The target is a bacterial four-helix bundle copper-binding protein: MMNAKLQSCIQACSNCAIVCQTCAAACLGEDDVKMMARCIKLDMDCADICQLAANFMARDSEYAADICRLCAQICRACGEECKKHEADHCQRCAEACMACAEECERMAG

The starting antibody Fv, numbered sequentially along each chain, is: VH: EVQLVQSGAEVKKPGESLKISCKGSGYSFTDGGRGWVRQMPGKGLEWMGMIFRFDGFTRYSPSFQGQVTISADKSITTAYLQWSSLKASDTAMYYCARNFYISSPKSKQPWGQGTLVTVSS VL: DIVMTQTPLSSPVTLGQPASISCRSSQSLVTIKGDNDLSWLQQRPGQPPRLLIYKASNRASGVPDRFSGSGAGTDFTLKISRVEAEDVGVYYCMQTLRAPLTFGGGTKVEIK

Here is the predicted structure of the unmutated complex.
Amino acid sequence: MMNAKLQSCIQACSNCAIVCQTCAAACLGEDDVKMMARCIKLDMDCADICQLAANFMARDSEYAADICRLCAQICRACGEECKKHEADHCQRCAEACMACAEECERMAG
Amino acid sequence: EVQLVQSGAEVKKPGESLKISCKGSGYSFTDGGRGWVRQMPGKGLEWMGMIFRFDGFTRYSPSFQGQVTISADKSITTAYLQWSSLKASDTAMYYCARNFYISSPKSKQPWGQGTLVTVSS
Amino acid sequence: DIVMTQTPLSSPVTLGQPASISCRSSQSLVTIKGDNDLSWLQQRPGQPPRLLIYKASNRASGVPDRFSGSGAGTDFTLKISRVEAEDVGVYYCMQTLRAPLTFGGGTKVEIK
């Protein structure tokens, strides 16, 4: 049984992984995809690291804190990039990334 | 010009339900979500939460979680704030706004005109 | 939650003179890129709030240059270089680093 802090972080990372994938897909459907290029790249990176972090925490990996530290960095970068764009999917992704980053920072110590 | 137009003032009794609205104009359905802010008489501003129309996700301030429902209509650019059972302490001005994560000089943060809700026995 | 504390609560100012409003956050508002997720809002009597300053120091569209924001980390200041009659109202700082978004308690600017 995981403590509440660990469970919260796993949920935040799992949610963020899905939202970032959805945001990347939505950005590809915009008229000016070039404007979205950095957002798309960071979404993909963030989705990958968030899923990895959730997996490591779920298994009680001895490397979970290290992965969370990197996950927080990537989530903050992704969240800040997504904030630049008024599109609803970008703002939604920014919210998820910032929430996940906060959770991961607490886990990394 | 982006504008947010809110529904009119409401006078209610404790225990009644209420749903107020915030309709956007001048942008597409996929444009930004909507947030709600409460201002009690003579008091400051309180962020209640926001909804993202893209996937329907809502984020509530802990103080308002379970107290209200924030929703939106995807086919119309309208967001809603809803109580199932009003209390006298719900008497306040309620504002909607969007784009709280503004980071560009070309971006705007429109606010609705406010909806006064009065709950008295 | 990030607590925002504003001072003063009230700032009576002679017309044409400067006003200065302070905001302190319980946590750093610095982003990974080094800017600060702090906004200033103005609420004139009987009106909804409007955005004045975003990212601590950037004026929103249509905001006169007599309004300026400064500060970083946990300490922020809004200045009005020469207060005009239309500047009467309540000013709020708001952190936008992460949800739940939180406001300062407000500072009332009035002409004495």

Every gain, loss and unchanged result below is a computed estimate, as is every structure, and none is a measurement.

Trial 1 makes heavy-chain G33N and D55W in the starting design, the first template, and comes out far behind in the prediction. Gly33 has a backbone hydrogen bond to target Asp88, and Asp55 a salt bridge with target Arg92. The variant cannot be placed reliably on the target, so the cause is uncertain, but tryptophan lacks the charge for that bridge and asparagine may crowd the glycine's site.

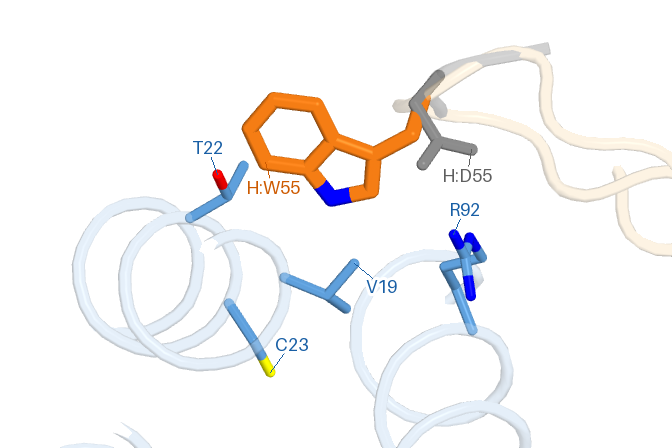
Heavy-chain D55W is overlaid on the template pose near target Thr22 and Arg92, with the old side chain gray, the new one orange and target residues blue. These views use one predicted model apiece and draw its polar contacts as dashes; only those that persist from model to model count as bonds in the text.

Trial 2, heavy-chain R59Y with light-chain R98Y, gives a large predicted loss. These arginines pair with target Glu95 and Glu102, respectively. No dependable model of the new complex emerges, though removing both positive charges from this acidic stretch of helix is a plausible cost.

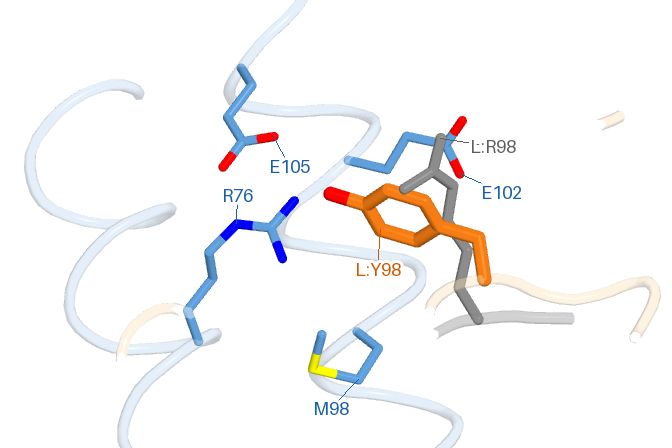
Light-chain R98Y is overlaid on the template pose near target Arg76, Met98, Glu102 and Glu105.

In trial 3, heavy-chain N99R leaves the prediction about level. Asn99, in CDR-H3, hydrogen-bonds to Glu86 in a target loop. Arginine makes this a salt bridge and also reaches the backbone of target Lys83. Backbone hydrogen bonds from heavy-chain Gly32 and light-chain Thr96 disappear, perhaps cancelling the benefit, and the template stays as it is.

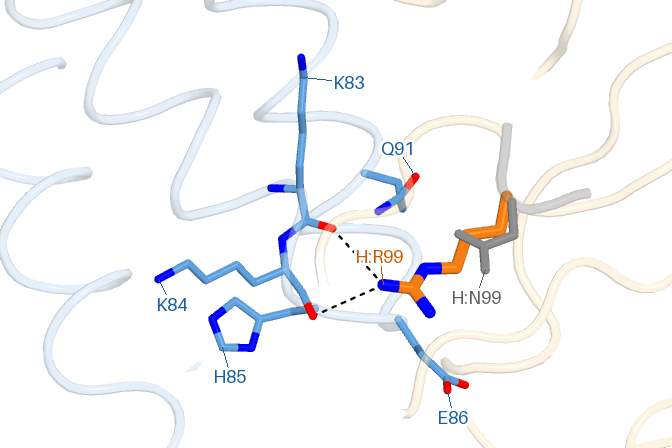
Heavy-chain N99R is shown with target Lys83, Glu86 and Gln91.

Trial 4 combines heavy-chain T30V and Y101R, with essentially no predicted change. Val30 lacks the threonine's backbone bond to target Asp88. Arg101 trades the tyrosine's contact with target Lys83 and Gln91 for a salt bridge to Glu95, and the same backbone bonds vanish as in trial 3. A new charge pair may only repay what is lost around it, and neither substitution is kept.

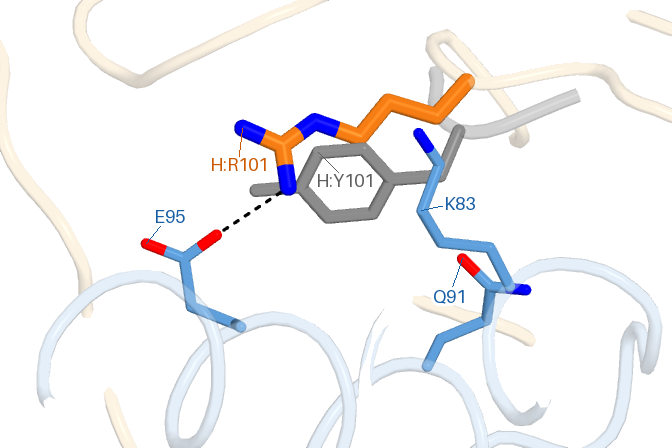
Heavy-chain Y101R is shown with target Lys83, Gln91 and Glu95.

Heavy-chain D55E and Y101H put trial 5 far behind in the prediction. Glutamate retains the charge facing target Arg92 but holds it farther out, while histidine offers target Lys83 and Gln91 a smaller ring. Either could disturb the fit, but the variant's placement is too uncertain to tell.

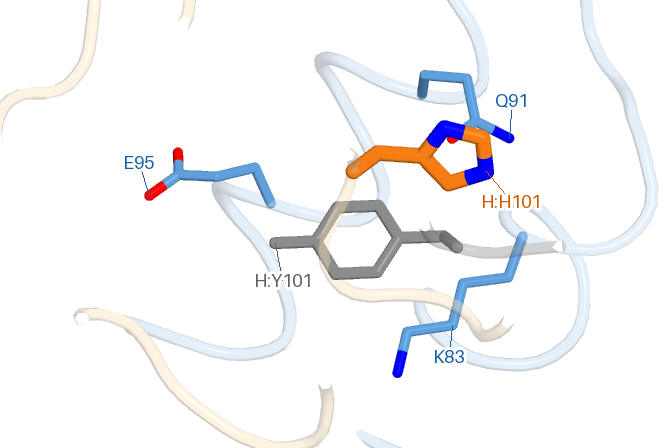
Heavy-chain Y101H is overlaid on the template pose near target Lys83, Gln91 and Glu95.

Trial 6 pairs heavy-chain G33R with Y101E, for a predicted loss. Again the new contacts cannot be trusted. Arginine adds bulk where the binder's backbone meets target Asp88, and glutamate replaces an aromatic surface with a charge that target Glu95 could repel.

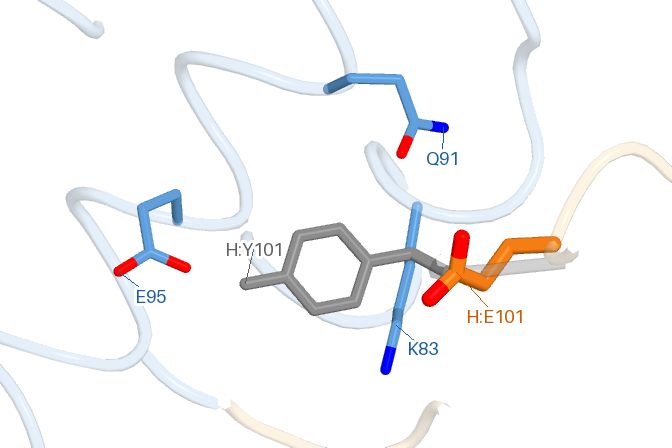
Heavy-chain Y101E is shown with target Lys83, Gln91 and Glu95.

In trial 7, heavy-chain F52R alone brings a large predicted loss. Phe52, in CDR-H2, lies against target Gln91, Arg92 and Glu95, whereas the variant finds no well-defined position. Even polar side chains have hydrocarbon stems, and a flat ring probably covers these better than an arginine that brings like charge toward target Arg92.

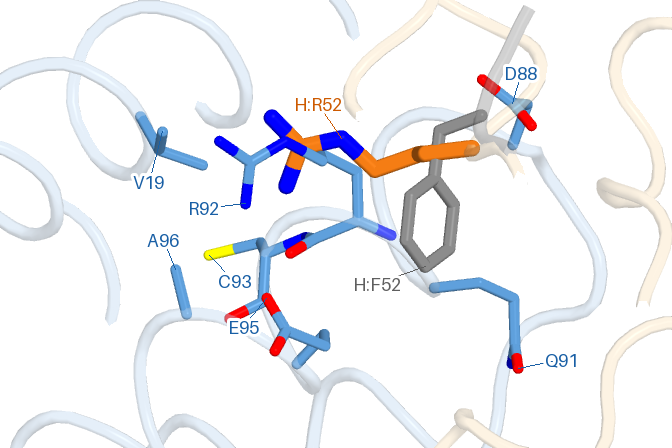
Heavy-chain F52R is overlaid on the template pose near target Asp88, Gln91, Arg92 and Glu95.

Trial 8, light-chain A99G, comes out ahead in the prediction. Ala99, in CDR-L3, only grazes target Glu95, but glycine makes a backbone hydrogen bond to target Glu102. Light-chain Leu97 gains one to target Arg76, although light-chain Arg98 gives up its bridge to Glu102. Glycine's flexibility may let the loop settle more favorably, and this variant becomes the template.

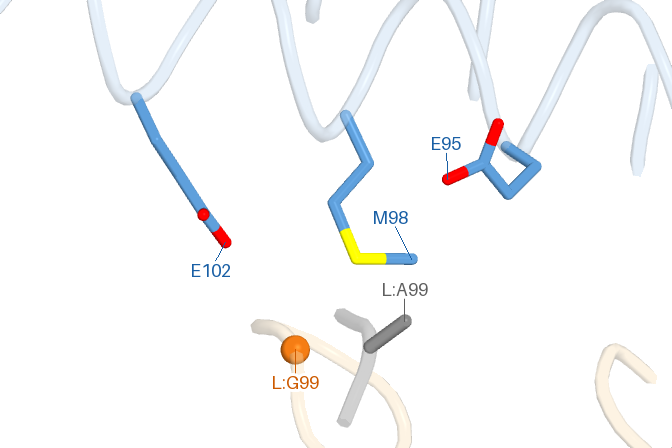
Light-chain A99G is shown with target Glu95, Met98 and Glu102.

With heavy-chain F57Y and light-chain R98Q, trial 9 falls behind in the prediction. Tyr57 keeps the phenylalanine's contact with target Arg92 but not with Glu95. Gln98 still rests on target Glu102 and removes a like charge near Arg76, yet forfeits the arginine's current salt bridge to target Glu105. Either substitution could be responsible.

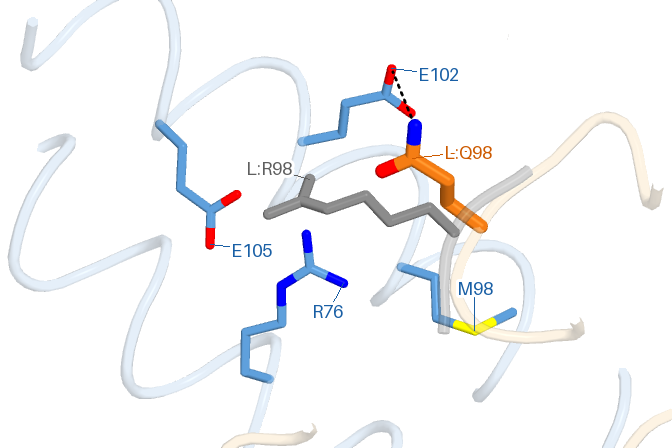
Light-chain R98Q is shown with target Arg76, Met98, Glu102 and Glu105.

Trial 10 makes heavy-chain S103A, and the prediction holds about steady. The serine lies against target Lys83, and alanine touches Lys84 as well. Heavy-chain Tyr101 gains a backbone hydrogen bond to target Gln91 while light-chain Thr96 loses its own to Lys83. The exchange appears even, and the template is unchanged.

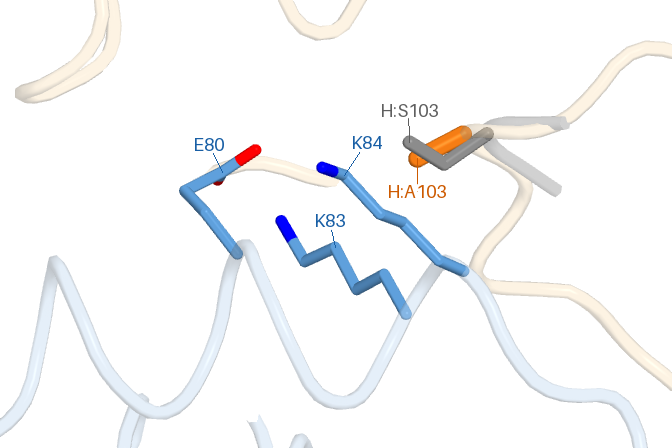
Heavy-chain S103A is shown with target Glu80, Lys83 and Lys84.

Heavy-chain F57W and K106H give trial 11 a large predicted loss. Trp57 stays on target Arg92 but loses Glu95, and His106 brushes target Glu86 where lysine had no lasting contact. Heavy-chain Tyr101 even gains a hydrogen bond to target Glu95, so the contacts do not account for the size of the loss.

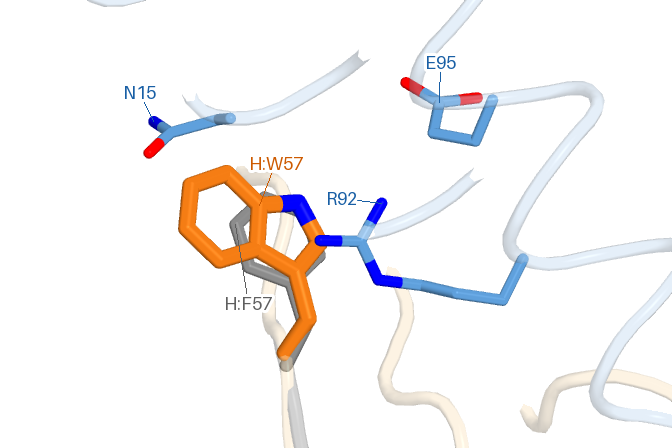
Heavy-chain F57W is shown with target Asn15, Arg92 and Glu95.

Trial 12 joins heavy-chain S103A to S107A and yields a predicted gain. Ala103 keeps its contact with target Lys83 and adds a hydrogen bond between their backbones. Ser107 skims target Lys84 and Glu86, and Ala107 only the latter, but heavy-chain Ile102 now settles against target His85 and Glu86. Since S103A alone is neutral, S107A seems to matter, by itself or in combination, perhaps by reshaping CDR-H3. Both enter the template.

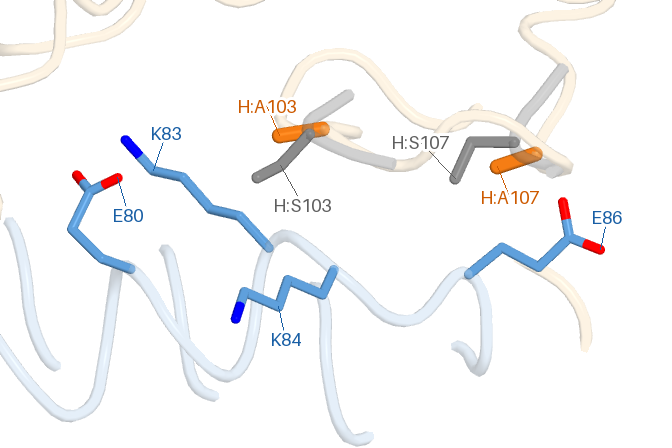
Heavy-chain S103A and S107A are shown with target Glu80, Lys83, Lys84 and Glu86.

In trial 13, heavy-chain F54W comes out behind in the prediction. Both rings sit against target Thr22, Ala26, Asp88 and His89, with the backbone bond to Asp88 intact. Farther off, heavy-chain Tyr101 loses its bond to target Gln91, and heavy-chain Ile102 leaves target His85. The larger ring may shift the binder enough to loosen CDR-H3.

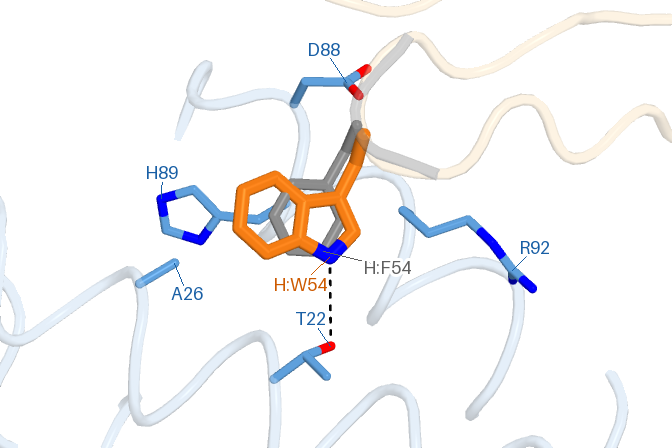
Heavy-chain F54W is shown with target Thr22, Ala26, Asp88 and His89.

Trial 14, heavy-chain F57Y with light-chain L97R, produces a large predicted loss. Tyr57 this time preserves contact with target Arg92 and Glu95. Arg97 reaches target Glu105 with a salt bridge, but loses the leucine's backbone bond to target Arg76 and puts positive charge beside it. Repulsion there may contribute, as may contacts lost by heavy-chain Tyr101 and Ile102, though neither substitution is tested alone.

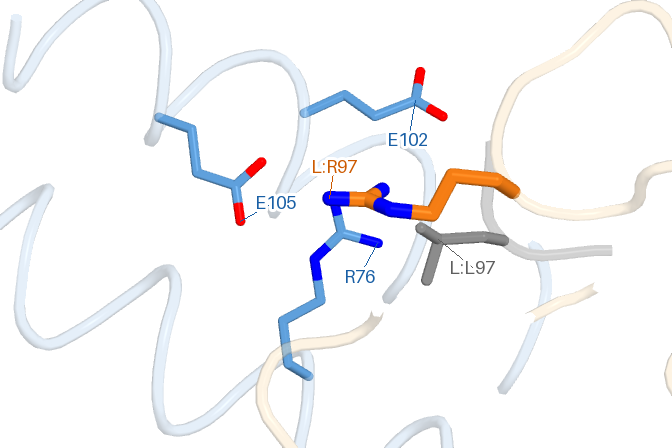
Light-chain L97R is shown with target Arg76, Glu102 and Glu105.

Heavy-chain R59L and light-chain I32V bring trial 15 out ahead in the prediction. Leu59 lies against target Glu95 in place of a salt bridge, and Val32 keeps the isoleucine's contacts with target Arg76 and Ala77. Light-chain Leu97 gains contact with target Met98 and a backbone bond to Lys83, while light-chain Arg98 recovers its bridge to target Glu102. A better-seated CDR-L3 may outweigh some lost CDR-H3 packing. Both substitutions join the template, with their separate effects unknown.

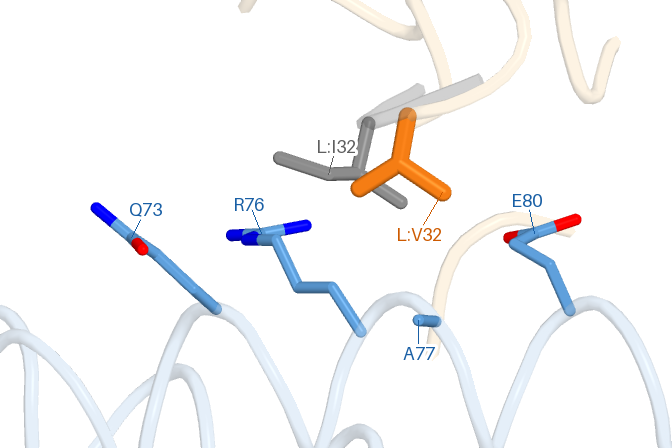
Light-chain I32V is shown with target Gln73, Arg76, Ala77 and Glu80.

Trial 16 makes heavy-chain D55A and light-chain D37T, for a large predicted loss. The aspartates form salt bridges with target Arg92 and Lys83, respectively. The variant has no trustworthy modelled position, but losing both pairs probably costs more than is saved by taking a negative charge away from target Glu80.

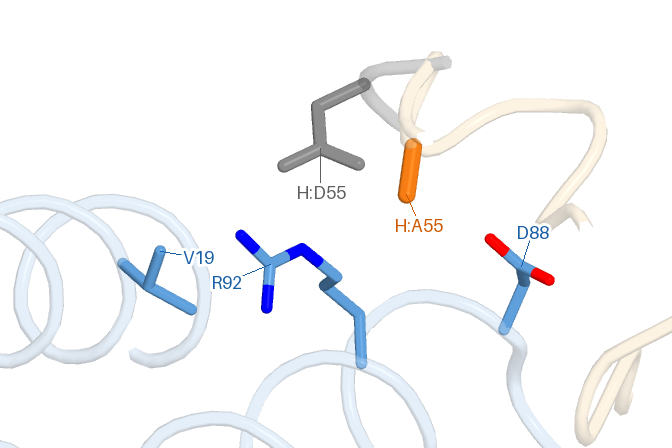
Heavy-chain D55A is overlaid on the template pose near target Val19, Asp88 and Arg92.

With heavy-chain F52M and R53M, trial 17 comes out far behind in the prediction. Phe52 covers target Asp88, Gln91, Arg92 and Glu95, and Arg53 has a backbone hydrogen bond to that same Asp88. The new contacts are unresolved, though flexible methionines may fail to preserve the ring's fit or the loop's shape.

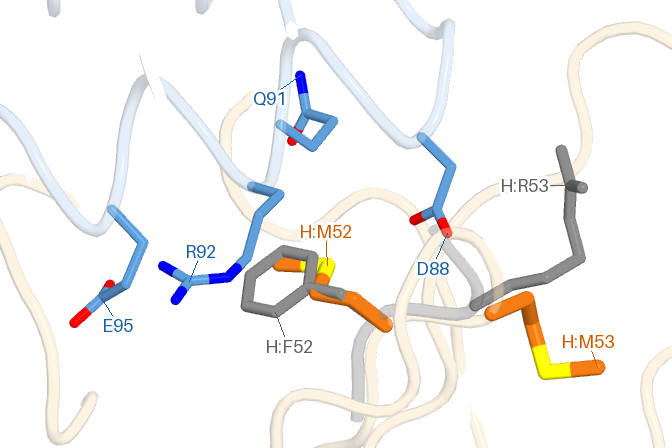
Heavy-chain F52M and R53M are shown with target Asp88, Gln91, Arg92 and Glu95.

The best design overall is the template from trial 15, carrying heavy-chain R59L, S103A and S107A and light-chain I32V and A99G. It comes out far ahead of the starting design in the prediction, with a confidently modelled interface.

Its sequence is: VH: EVQLVQSGAEVKKPGESLKISCKGSGYSFTDGGRGWVRQMPGKGLEWMGMIFRFDGFTLYSPSFQGQVTISADKSITTAYLQWSSLKASDTAMYYCARNFYIASPKAKQPWGQGTLVTVSS VL: DIVMTQTPLSSPVTLGQPASISCRSSQSLVTVKGDNDLSWLQQRPGQPPRLLIYKASNRASGVPDRFSGSGAGTDFTLKISRVEAEDVGVYYCMQTLRGPLTFGGGTKVEIK

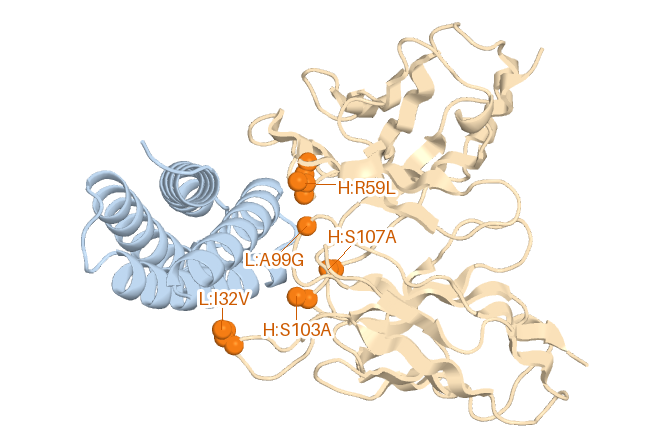
The final complex is shown with the target pale blue, the binder pale orange and the side chains that differ from the start as orange spheres.

Against this target, the predictions favor keeping the core of CDR-H2: heavy-chain Phe52 and Phe57 around target Arg92, heavy-chain Asp55 pairing with its charge, and heavy-chain Phe54 against target Thr22, Ala26 and His89. Every variant altering one of these falls behind, although only positions 52 and 54 are tested singly. The target loop is met by hydrogen bonds, from heavy-chain Gly33 and Arg53 to its Asp88 and from heavy-chain Asn99 to its Glu86. The favored design also keeps complementary charges, with light-chain Asp37, Lys55 and Arg98 facing target Lys83, Glu80 and Glu102, respectively.

Around that core, the predictions favor smaller side chains: glycine at light-chain 99, alanines together at heavy-chain 103 and 107, and leucine at heavy-chain 59 together with valine at light-chain 32. They argue against enlarging or replacing the CDR-H2 rings, stripping several charge pairs at once and, more tentatively, adding positive charge beside target Arg76. A new salt bridge brings no predicted gain in the variants that sacrifice backbone hydrogen bonds along with it.